The target is a DUF1573 domain-containing protein from Thermoplasmata.

Target sequence: MKGRNGKVMVAIVLSALFASSMNITGTSASTMSHHNNDFELYIEGGIGLTIGAINYGNHTLQVNFTITVGIIRPPMSGEFYVPPGQGHELRIINPFSLPLPITVTLSAENESITRSGIVIFIFVIFFD

Starting binder sequence: DSMEMAMTLGGAANAGDKKKIRKAVRKQIKYYKKEKKKETDKEVKIMHQEGIDAFKRLLAAASQ

Predicted complex (target, then binder):
């Protein structure tokens, strides 16, 4: 094995710092959230993609997501459920050999948030 | 490749240097434009163009 493990760890740390430094450029590089009285939805980049919700309400919350990487590739869609008073998140780490655009929509009830950005290897950088 | 590119962009971002970020992104755009011209598969060419367009948007964001 070539001594690449240390370089990979450094690259991961630097890419997380890269996502944070995009806030200096006026872009939200790590987390976007939507909050109301009953729940919060959030989308976070960095090392992989994190999507989640926090349910402050009295009913189980169904959260729907759509993740599109590139225009030609089929979208990945699904849902998860958050019991009352709980939070739940999914973290998705997929390496890509080409840099590709990514669009993520997260919705619950009548609310939704959408972020767009670029995926580079395992790193997700959102423009907004 | 993608990991090497991520390390280069991460290094520039860690230094907080917008000029280095813009320079690295422009270099990647030029590189992928060249690679797109070499491709014969229509879908792979479209994927290369998608990446080029995404880098252009990153460049615009880093230029604010």
């Amino acid at each position: 094995m070539k001594g690449r493990n240390g370089k990979v760890m450094v690259a991961i740390v630097l890419s997380a710092l890269f996502a944070s430094s995009m806030n200096i450029t006026g872009t939200s590089a790590s987390t976007m959230s939507h909050h109301n009285n009953d729940f919060e939805l959030y989308i976070e980049g960095g090392i992989g993609l994190t999507i989640g919700a926090i349910n402050y309400g009295n009913h189980t919350l169904q959260v729907n997501f759509t993740i599109t990487v590139g225009i030609i590739r089929p979208p990945m869609s699904g849902e998860f459920y958050v019991p009352p008073g709980q939070g739940h998140e999914l973290r998705i780490i997929n390496p890509f050999s080409l840099p590709l655009p990514i669009t993520v929509t997260l919705s619950a009830e009548n609310e939704s948030i959408t972020r767009s950005g670029i995926v580079i290897f395992i790193f997700v950088i959102f423009f907004d | 490749d993608s990991m090497e590119m991520a390390m280069t962009l991460g290094g520039a971002a860690n230094a907080g240097d917008k000029k280095k970020i813009r320079k690295a992104v422009r270099k990647q755009i030029k590189y992928y434009k060249k690679e797109k011209k070499k491709e014969t598969d229509k879908e792979v060419k479209i994927m290369h163009q998608e990446g080029i367009d995404a880098f252009k948007r990153l460049l615009a964001a880093a230029s604010q």

All structures and mutation effects described here come from computation, and none was measured by experiment.

## Variant 1: M3I+M7F+Y31V+H48I

These mutations change binder M3 and M7 in helix 1, Y31 in helix 2 and H48 in helix 3. The starting design has no reliable placement on the target, so their original contacts are unknown.

The combined change is predicted to hurt binding. The variant cannot be placed reliably either, leaving no contacts to explain the result. The starting design remains the running best.

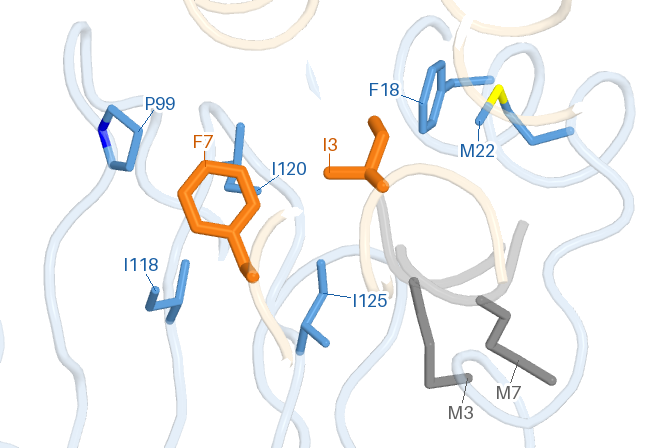
M7F and M3I near target F18, M22, I118 and I120, with the old binder laid onto the new pose; old side chains are gray, new ones orange and target residues blue. Each close-up shows one of several predicted models, with close polar atoms joined by dashes; the text follows the consensus of the predictions, so the two can differ.

## Variant 2: A6S+E43V+E50V+G51W

Binder A6 in helix 1 gains a hydroxyl, while helix 3 trades two glutamates for valines and a glycine for tryptophan. Again, the old residues have no known partners.

It seems that this set, when placed in the running best, is unfavorable to predicted binding. The pose stays uncertain, so the cause is unclear, and the mutations are dropped.

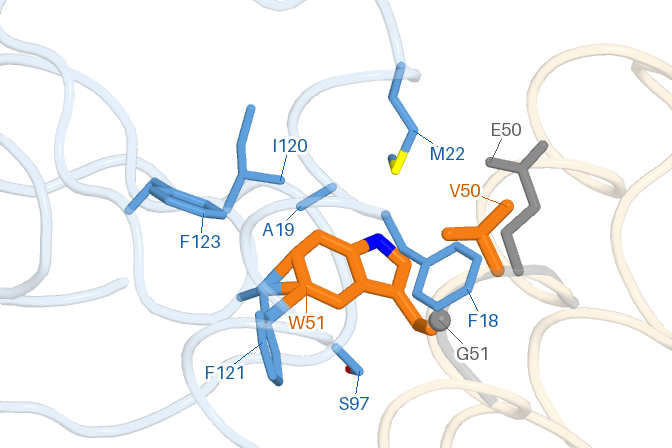
E50V and G51W near target F18, M22, F121 and F123, with the old binder laid onto the new pose.

## Variant 3: A62N

Binder A62, near the end of helix 3 and with no contacts that can be assigned, becomes a polar asparagine.

For the A62N variant, the predicted strength of binding grows greatly, and it becomes the running best. The binder now has a defined pose, with helices 1 and 3 against hydrophobic strands and loops of the target. Yet N62 makes no consistent contact with the target. Its effect may be indirect, but the contacts do not explain it.

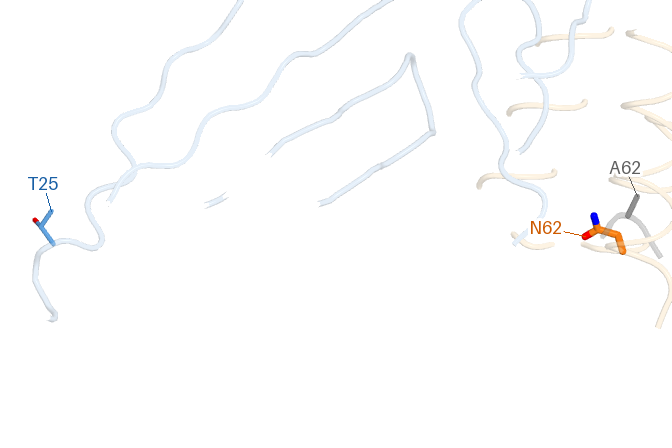
A62N, shown with target T25.

## Variant 4: M3F+L9F+A13V+L58F

Four hydrophobic binder residues grow larger. In helix 1, M3 touches target F121, L9 lies against I120 and I125, and A13 meets I125. In helix 3, L58 rests on target I125 and F127.

With the running best as the baseline, these mutations sharply lower predicted affinity. The defined pose is lost. Crowding around target I125 is plausible, since three of the enlarged residues face it, but no single mutation can be blamed.

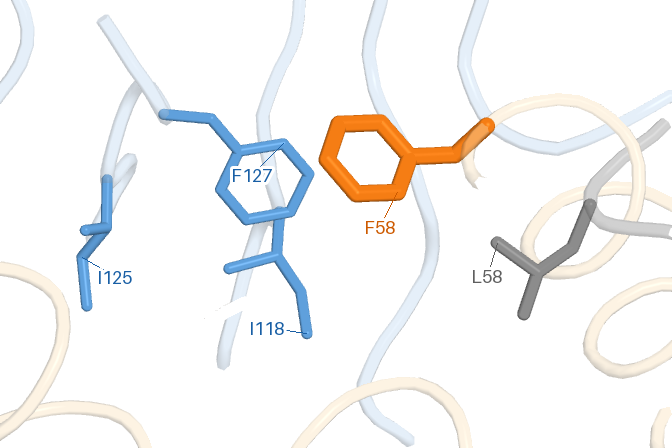
L58F, shown with target I118, I125 and F127.

## Variant 5: G51A

Binder G51 in helix 3 only grazes target P99, P101 and I118. Alanine adds a methyl group there.

On a quick pass, G51A seems to hurt predicted binding. A51 contacts target P99, the pose shifts, and binder A6 picks up target F123. Alanine usually stabilizes a helix relative to glycine, but here the absence of a side chain probably lets the helix sit close to the target. Glycine stays.

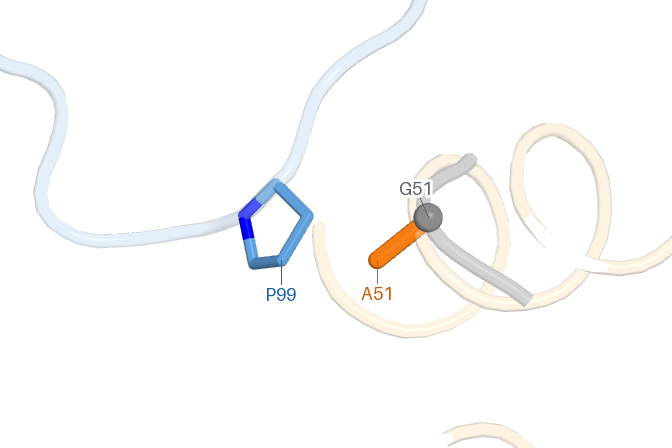
G51A beside target P99, with the old binder laid onto the new pose.

## Variant 6: E43D

Binder E43, early in helix 3, leans on target I72. Aspartate keeps its charge on a shorter side chain.

The E43D change is about neutral for predicted binding and is not carried forward. D43 still reaches I72. Elsewhere, binder A6 gains target F123, and binder L58 loses target I125. The contact with I72 apparently does not need the full length of glutamate.

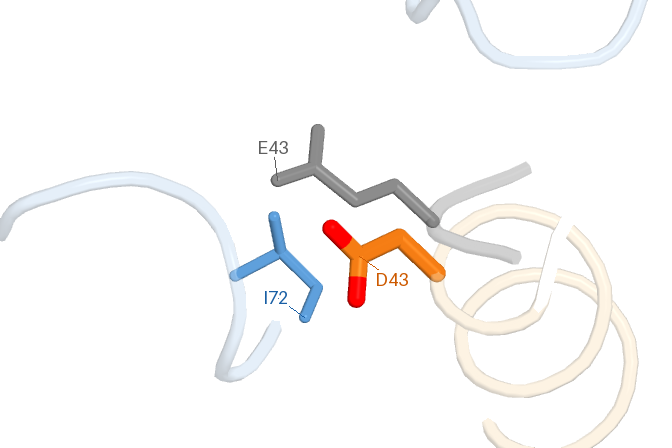
E43D beside target I72.

## Variant 7: A13E+I46L

Binder A13 in helix 1 touches target I125, and binder I46 in helix 3 touches target I72. The first gains a charge, while the second changes its branching.

Placed in the running best, A13E+I46L seems highly unfavorable to computed binding. No dependable pose remains. Burying a carboxylate against I125 would be costly, which makes A13E a natural suspect, although I46L may contribute.

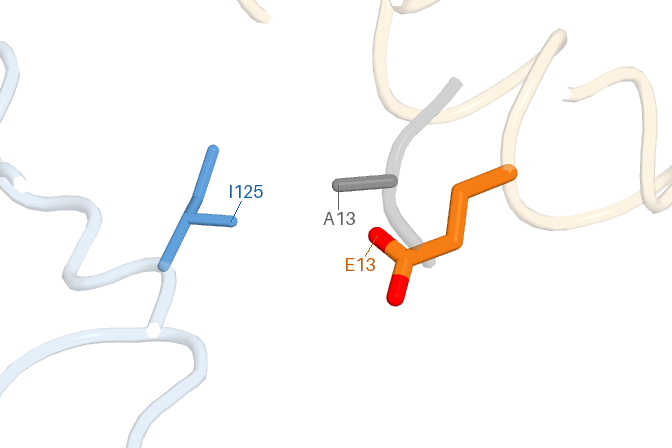
A13E beside target I125, with the variant laid onto the earlier design's pose.

## Variant 8: L9Y+E39W

Both mutations introduce aromatic rings. Binder L9 sits against target I120 and I125, whereas E39 lies in a binder loop with no lasting target contact.

For the L9Y+E39W variant, the modelled strength of binding shrinks greatly. The binder can no longer be placed with confidence. Tyrosine's rigid ring and hydroxyl may suit the two isoleucines poorly, though its effect cannot be separated from that of E39W.

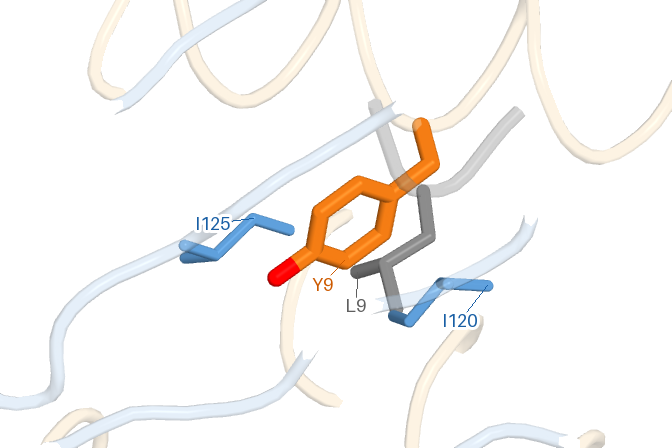
L9Y beside target I120 and I125, with the variant laid onto the earlier design's pose.

## Variant 9: A6L+E50W

Binder A6 in helix 1 contacts target I120. Binder E50 in helix 3 lies against target G70, I71 and P101 and forms a hydrogen bond to the backbone of I71.

Relative to the running best, A6L+E50W lowers expected affinity by a wide margin. The pose becomes uncertain. Tryptophan cannot accept a hydrogen bond as glutamate does, and leucine may overfill the space at position 6, so either could be responsible.

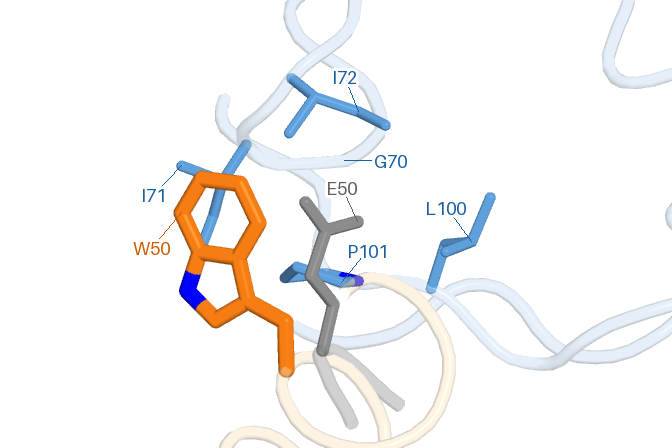
E50W near target G70, I71, I72 and P101, with the variant laid onto the earlier design's pose.

## Variant 10: A54Y

Binder A54 in helix 3 nestles against the target strand residues P101 and I118. Tyrosine is much larger.

After A54Y, the predicted affinity for the target is far lower. No reliable pose survives, and this time a single mutation accounts for the loss. The helix probably lies too close to the strands to admit a ring.

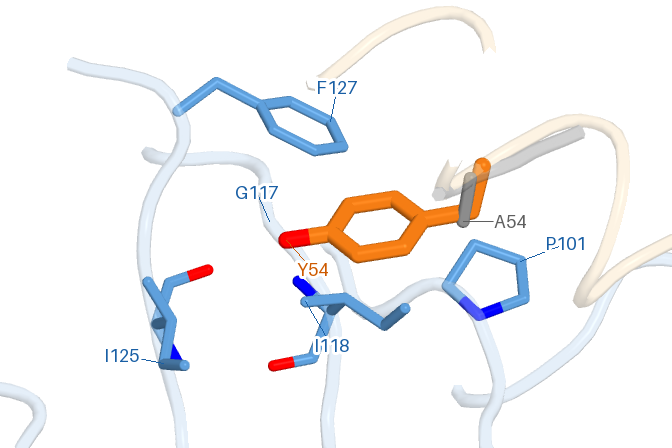
A54Y near target P101, I118, I125 and F127, with the variant laid onto the earlier design's pose.

## Variant 11: E43D+E50S

Two glutamates in binder helix 3 are shortened. E43 touches target I72, while E50 meets target G70, I71 and P101 and hydrogen-bonds to the I71 backbone.

At a glance, E43D+E50S seems to hurt predicted binding severely. The binder loses its defined placement. Because E43D alone is about neutral, E50S is the likely cause. Serine can form hydrogen bonds, but is probably too short to reach the target loop or match glutamate's packing.

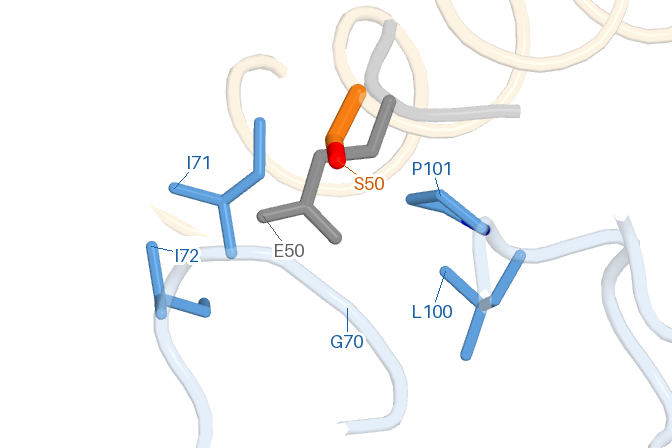
E50S near target G70, I71, I72 and P101, with the variant laid onto the earlier design's pose.

## Variant 12: L9V+E39W+I46L+F55V

Valine replaces binder L9, which touches target I120 and I125, and binder F55 in helix 3, which covers target P99, I118 and I120. Also changed are binder I46, beside target I72, and loop residue E39, which has no regular partner.

The combined change greatly hurts modelled binding. There is no trustworthy pose to inspect. The smaller valines may leave gaps around target I120, but E39W and I46L also appear in earlier losing variants and cannot be cleared.

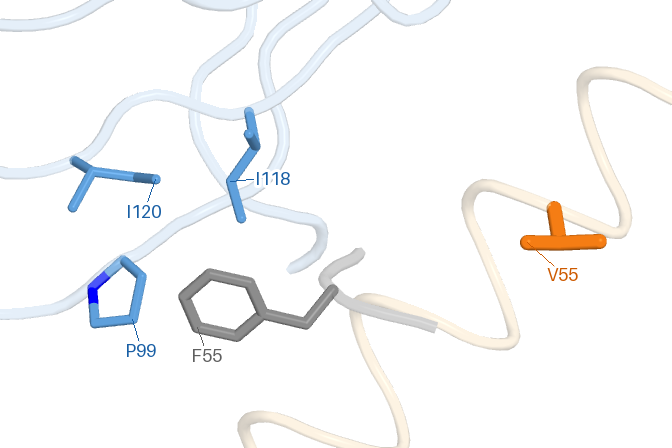
F55V near target P99, I118 and I120, with the variant laid onto the earlier design's pose.

## Variant 13: M7F+M47L

Binder M7 in helix 1 lies against target F121 and F123. Binder M47 in helix 3 contacts target L98 and L100.

It seems that M7F+M47L is strongly favorable to predicted binding, and both mutations join A62N in the running best. F7 keeps the same aromatic partners, while L47 keeps target L100, gives up L98 and reaches I72 and R73. Less flexible hydrophobic side chains may fit these patches well in this design, but neither mutation is tested alone here, so the gain belongs to the pair.

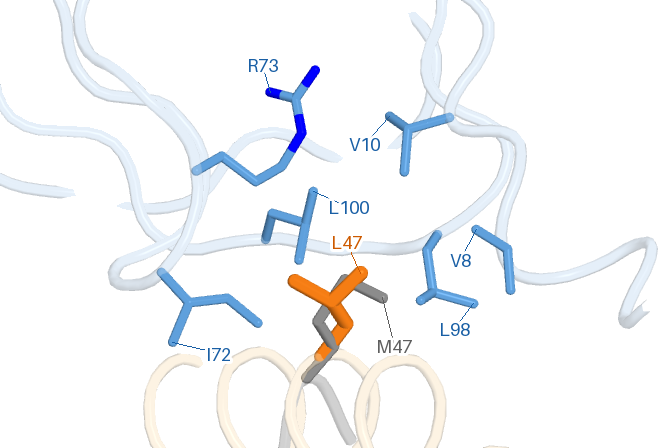
M47L among target I72, R73, L98 and L100.

## Variant 14: F7M+V25A+L47M+H48F

Methionine returns at binder F7, which touches target F121 and F123, and at L47, which touches target I72, R73 and L100. Binder V25 in helix 2 has no persistent target contact, and H48 in helix 3 rests on target L98.

For this variant, the computed strength of binding shrinks drastically. Its pose is unresolved. The earlier A62N design has a defined pose with both methionines, which points to V25A or H48F as an added burden. The first might loosen the binder's own core, and the second might fit poorly beside L98.

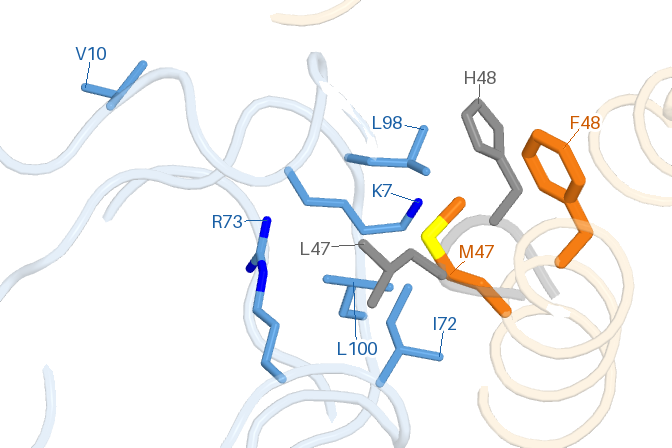
L47M and H48F near target I72, R73, L98 and L100.

## Variant 15: V44E+E50I+F55W+L58F

All four sites lie in binder helix 3, where V44 has no stable target partner. E50 touches target G70, I71 and P101, and in the running best it hydrogen-bonds to the backbones of I71 and I72. F55 covers target P99, I118 and I120, and L58 meets target I125 and F127.

Against the running best, this set steeply lowers predicted affinity. No clear pose emerges. Isoleucine cannot make glutamate's side-chain hydrogen bonds, and the larger rings may crowd the target strands, though the individual effects are unknown.

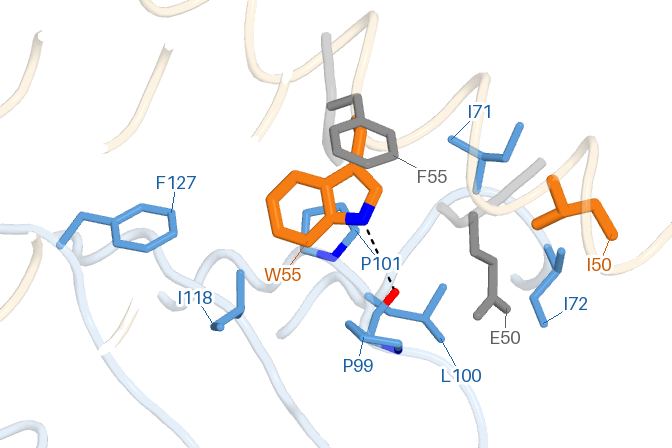
F55W and E50I near target I71, I72, P99, P101 and I118.

## Variant 16: T8K+Q28L+K36H+L47M

Binder T8 in helix 1 and K36 in helix 2 make no sustained target contact. Q28 in helix 2 just brushes target I120, and L47 touches target I72, R73 and L100.

After these mutations, the predicted affinity is higher, and all four enter the running best. L28 now sits against I120, and M47 contacts target I72, L98 and L100, while K8 and H36 remain without regular partners. Binder I46 gains target I71, and binder E50 gains target L100 but loses its hydrogen bond to I72. Replacing a polar amide with leucine beside I120 plausibly extends the hydrophobic interface, although Q28L is not tested alone.

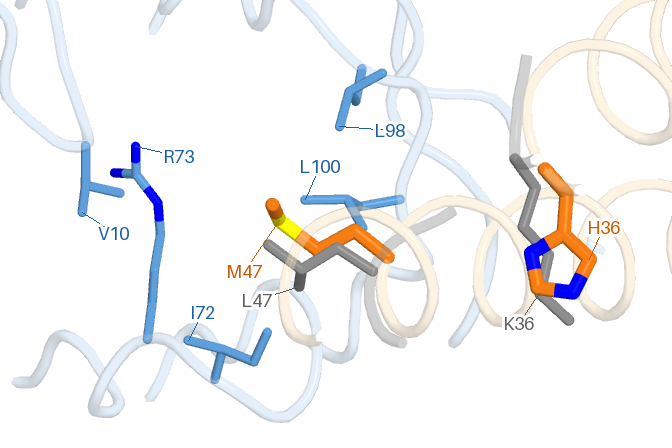
L47M and K36H, shown with target I72, R73, L98 and L100.

## Variant 17: M3I+N14H+K42P+H48I

Binder M3 touches target F121, and binder H48 touches target L98. Neither N14 in helix 1 nor K42 near the start of helix 3 consistently meets the target.

The combined change is roughly neutral for predicted binding and is not kept. I3 and I48 retain the old partners, and H14 and P42 gain none. Binder E50 recovers its hydrogen bond to target I72 but loses L100, and binder I46 loses target I71. Positions 3 and 48 appear to tolerate isoleucine, though opposing effects could be cancelling.

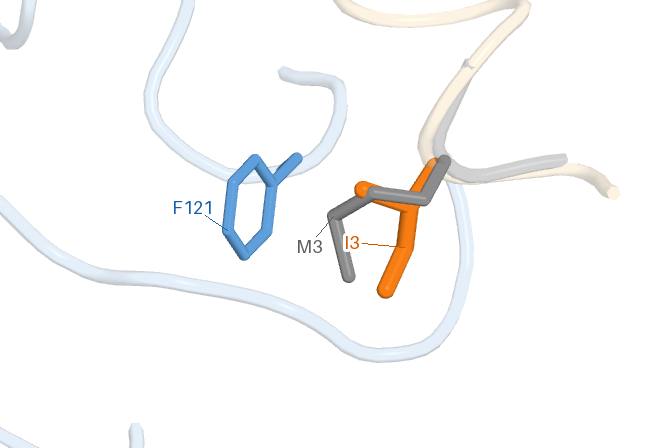
M3I beside target F121, with the old binder laid onto the new pose.

## Variant 18: F7M

Binder F7, which lies against target F121 and F123, returns to methionine with no other change.

In the running best, F7M seems largely inconsequential for predicted binding, so F7 stays. M7 touches the same phenylalanines, suggesting that a sizeable hydrophobic side chain is enough here. This cautions against crediting the earlier M7F+M47L gain to aromatic stacking.

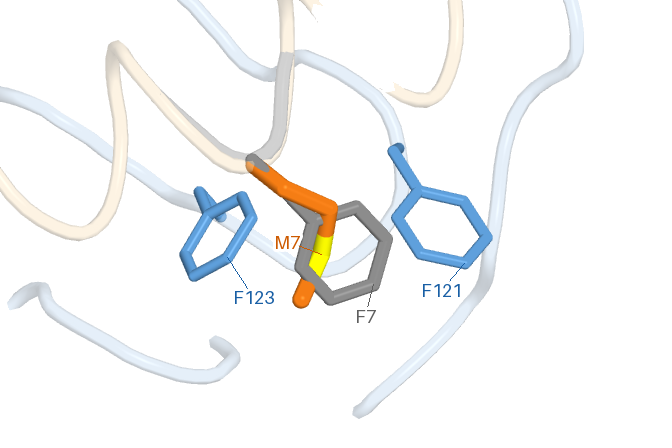
F7M beside target F121 and F123.

## The best design and what the target favors

The best design overall is variant 16, which carries M7F+T8K+Q28L+K36H+A62N relative to the start. It is predicted to bind far better than the starting design, and its interface is modelled with confidence.

Final binder sequence: DSMEMAFKLGGAANAGDKKKIRKAVRKLIKYYKKEHKKETDKEVKIMHQEGIDAFKRLLAANSQ

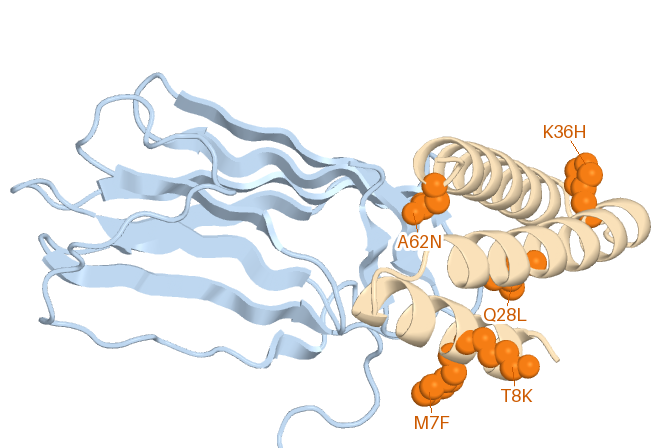
The whole final complex, with the target pale blue, the binder pale orange and side chains that differ from the start as orange spheres.

The predictions favor a closely fitted, mostly hydrophobic binder face. In helix 1, M3 and F7 cover the target's F121 and F123 patch, with methionine serving about as well at position 7. Binder A6 meets target I120, and L9 and A13 meet I125. Helix 2 adds L28 against target I120 and Y32 against P99.

Helix 3 carries much of the interface. Binder E43 and I46 lie along the target's I71 and I72 loop, and aspartate is tolerated at position 43. Position 47 suits methionine or leucine near target L100, and position 48 accepts histidine or isoleucine against L98. Glutamate is favored at position 50, where it reaches the target I71 backbone. Small residues are preferred at G51 and A54, while the larger F55 and L58 cover the surface from target P99 to F127, joined at F127 by binder R57 and A61. Asparagine is favored at position 62, for reasons the contacts do not reveal.

The predictions argue most directly against enlarging binder G51 or A54, and against replacing E50. With less certainty, because the mutations come in groups, they also disfavor bulk or charge at A13, bulk at A6, and changes in size at L9, F55 and L58. Although this site is hydrophobic, the predictions favor side chains sized to the available space over ones that are simply larger and greasier.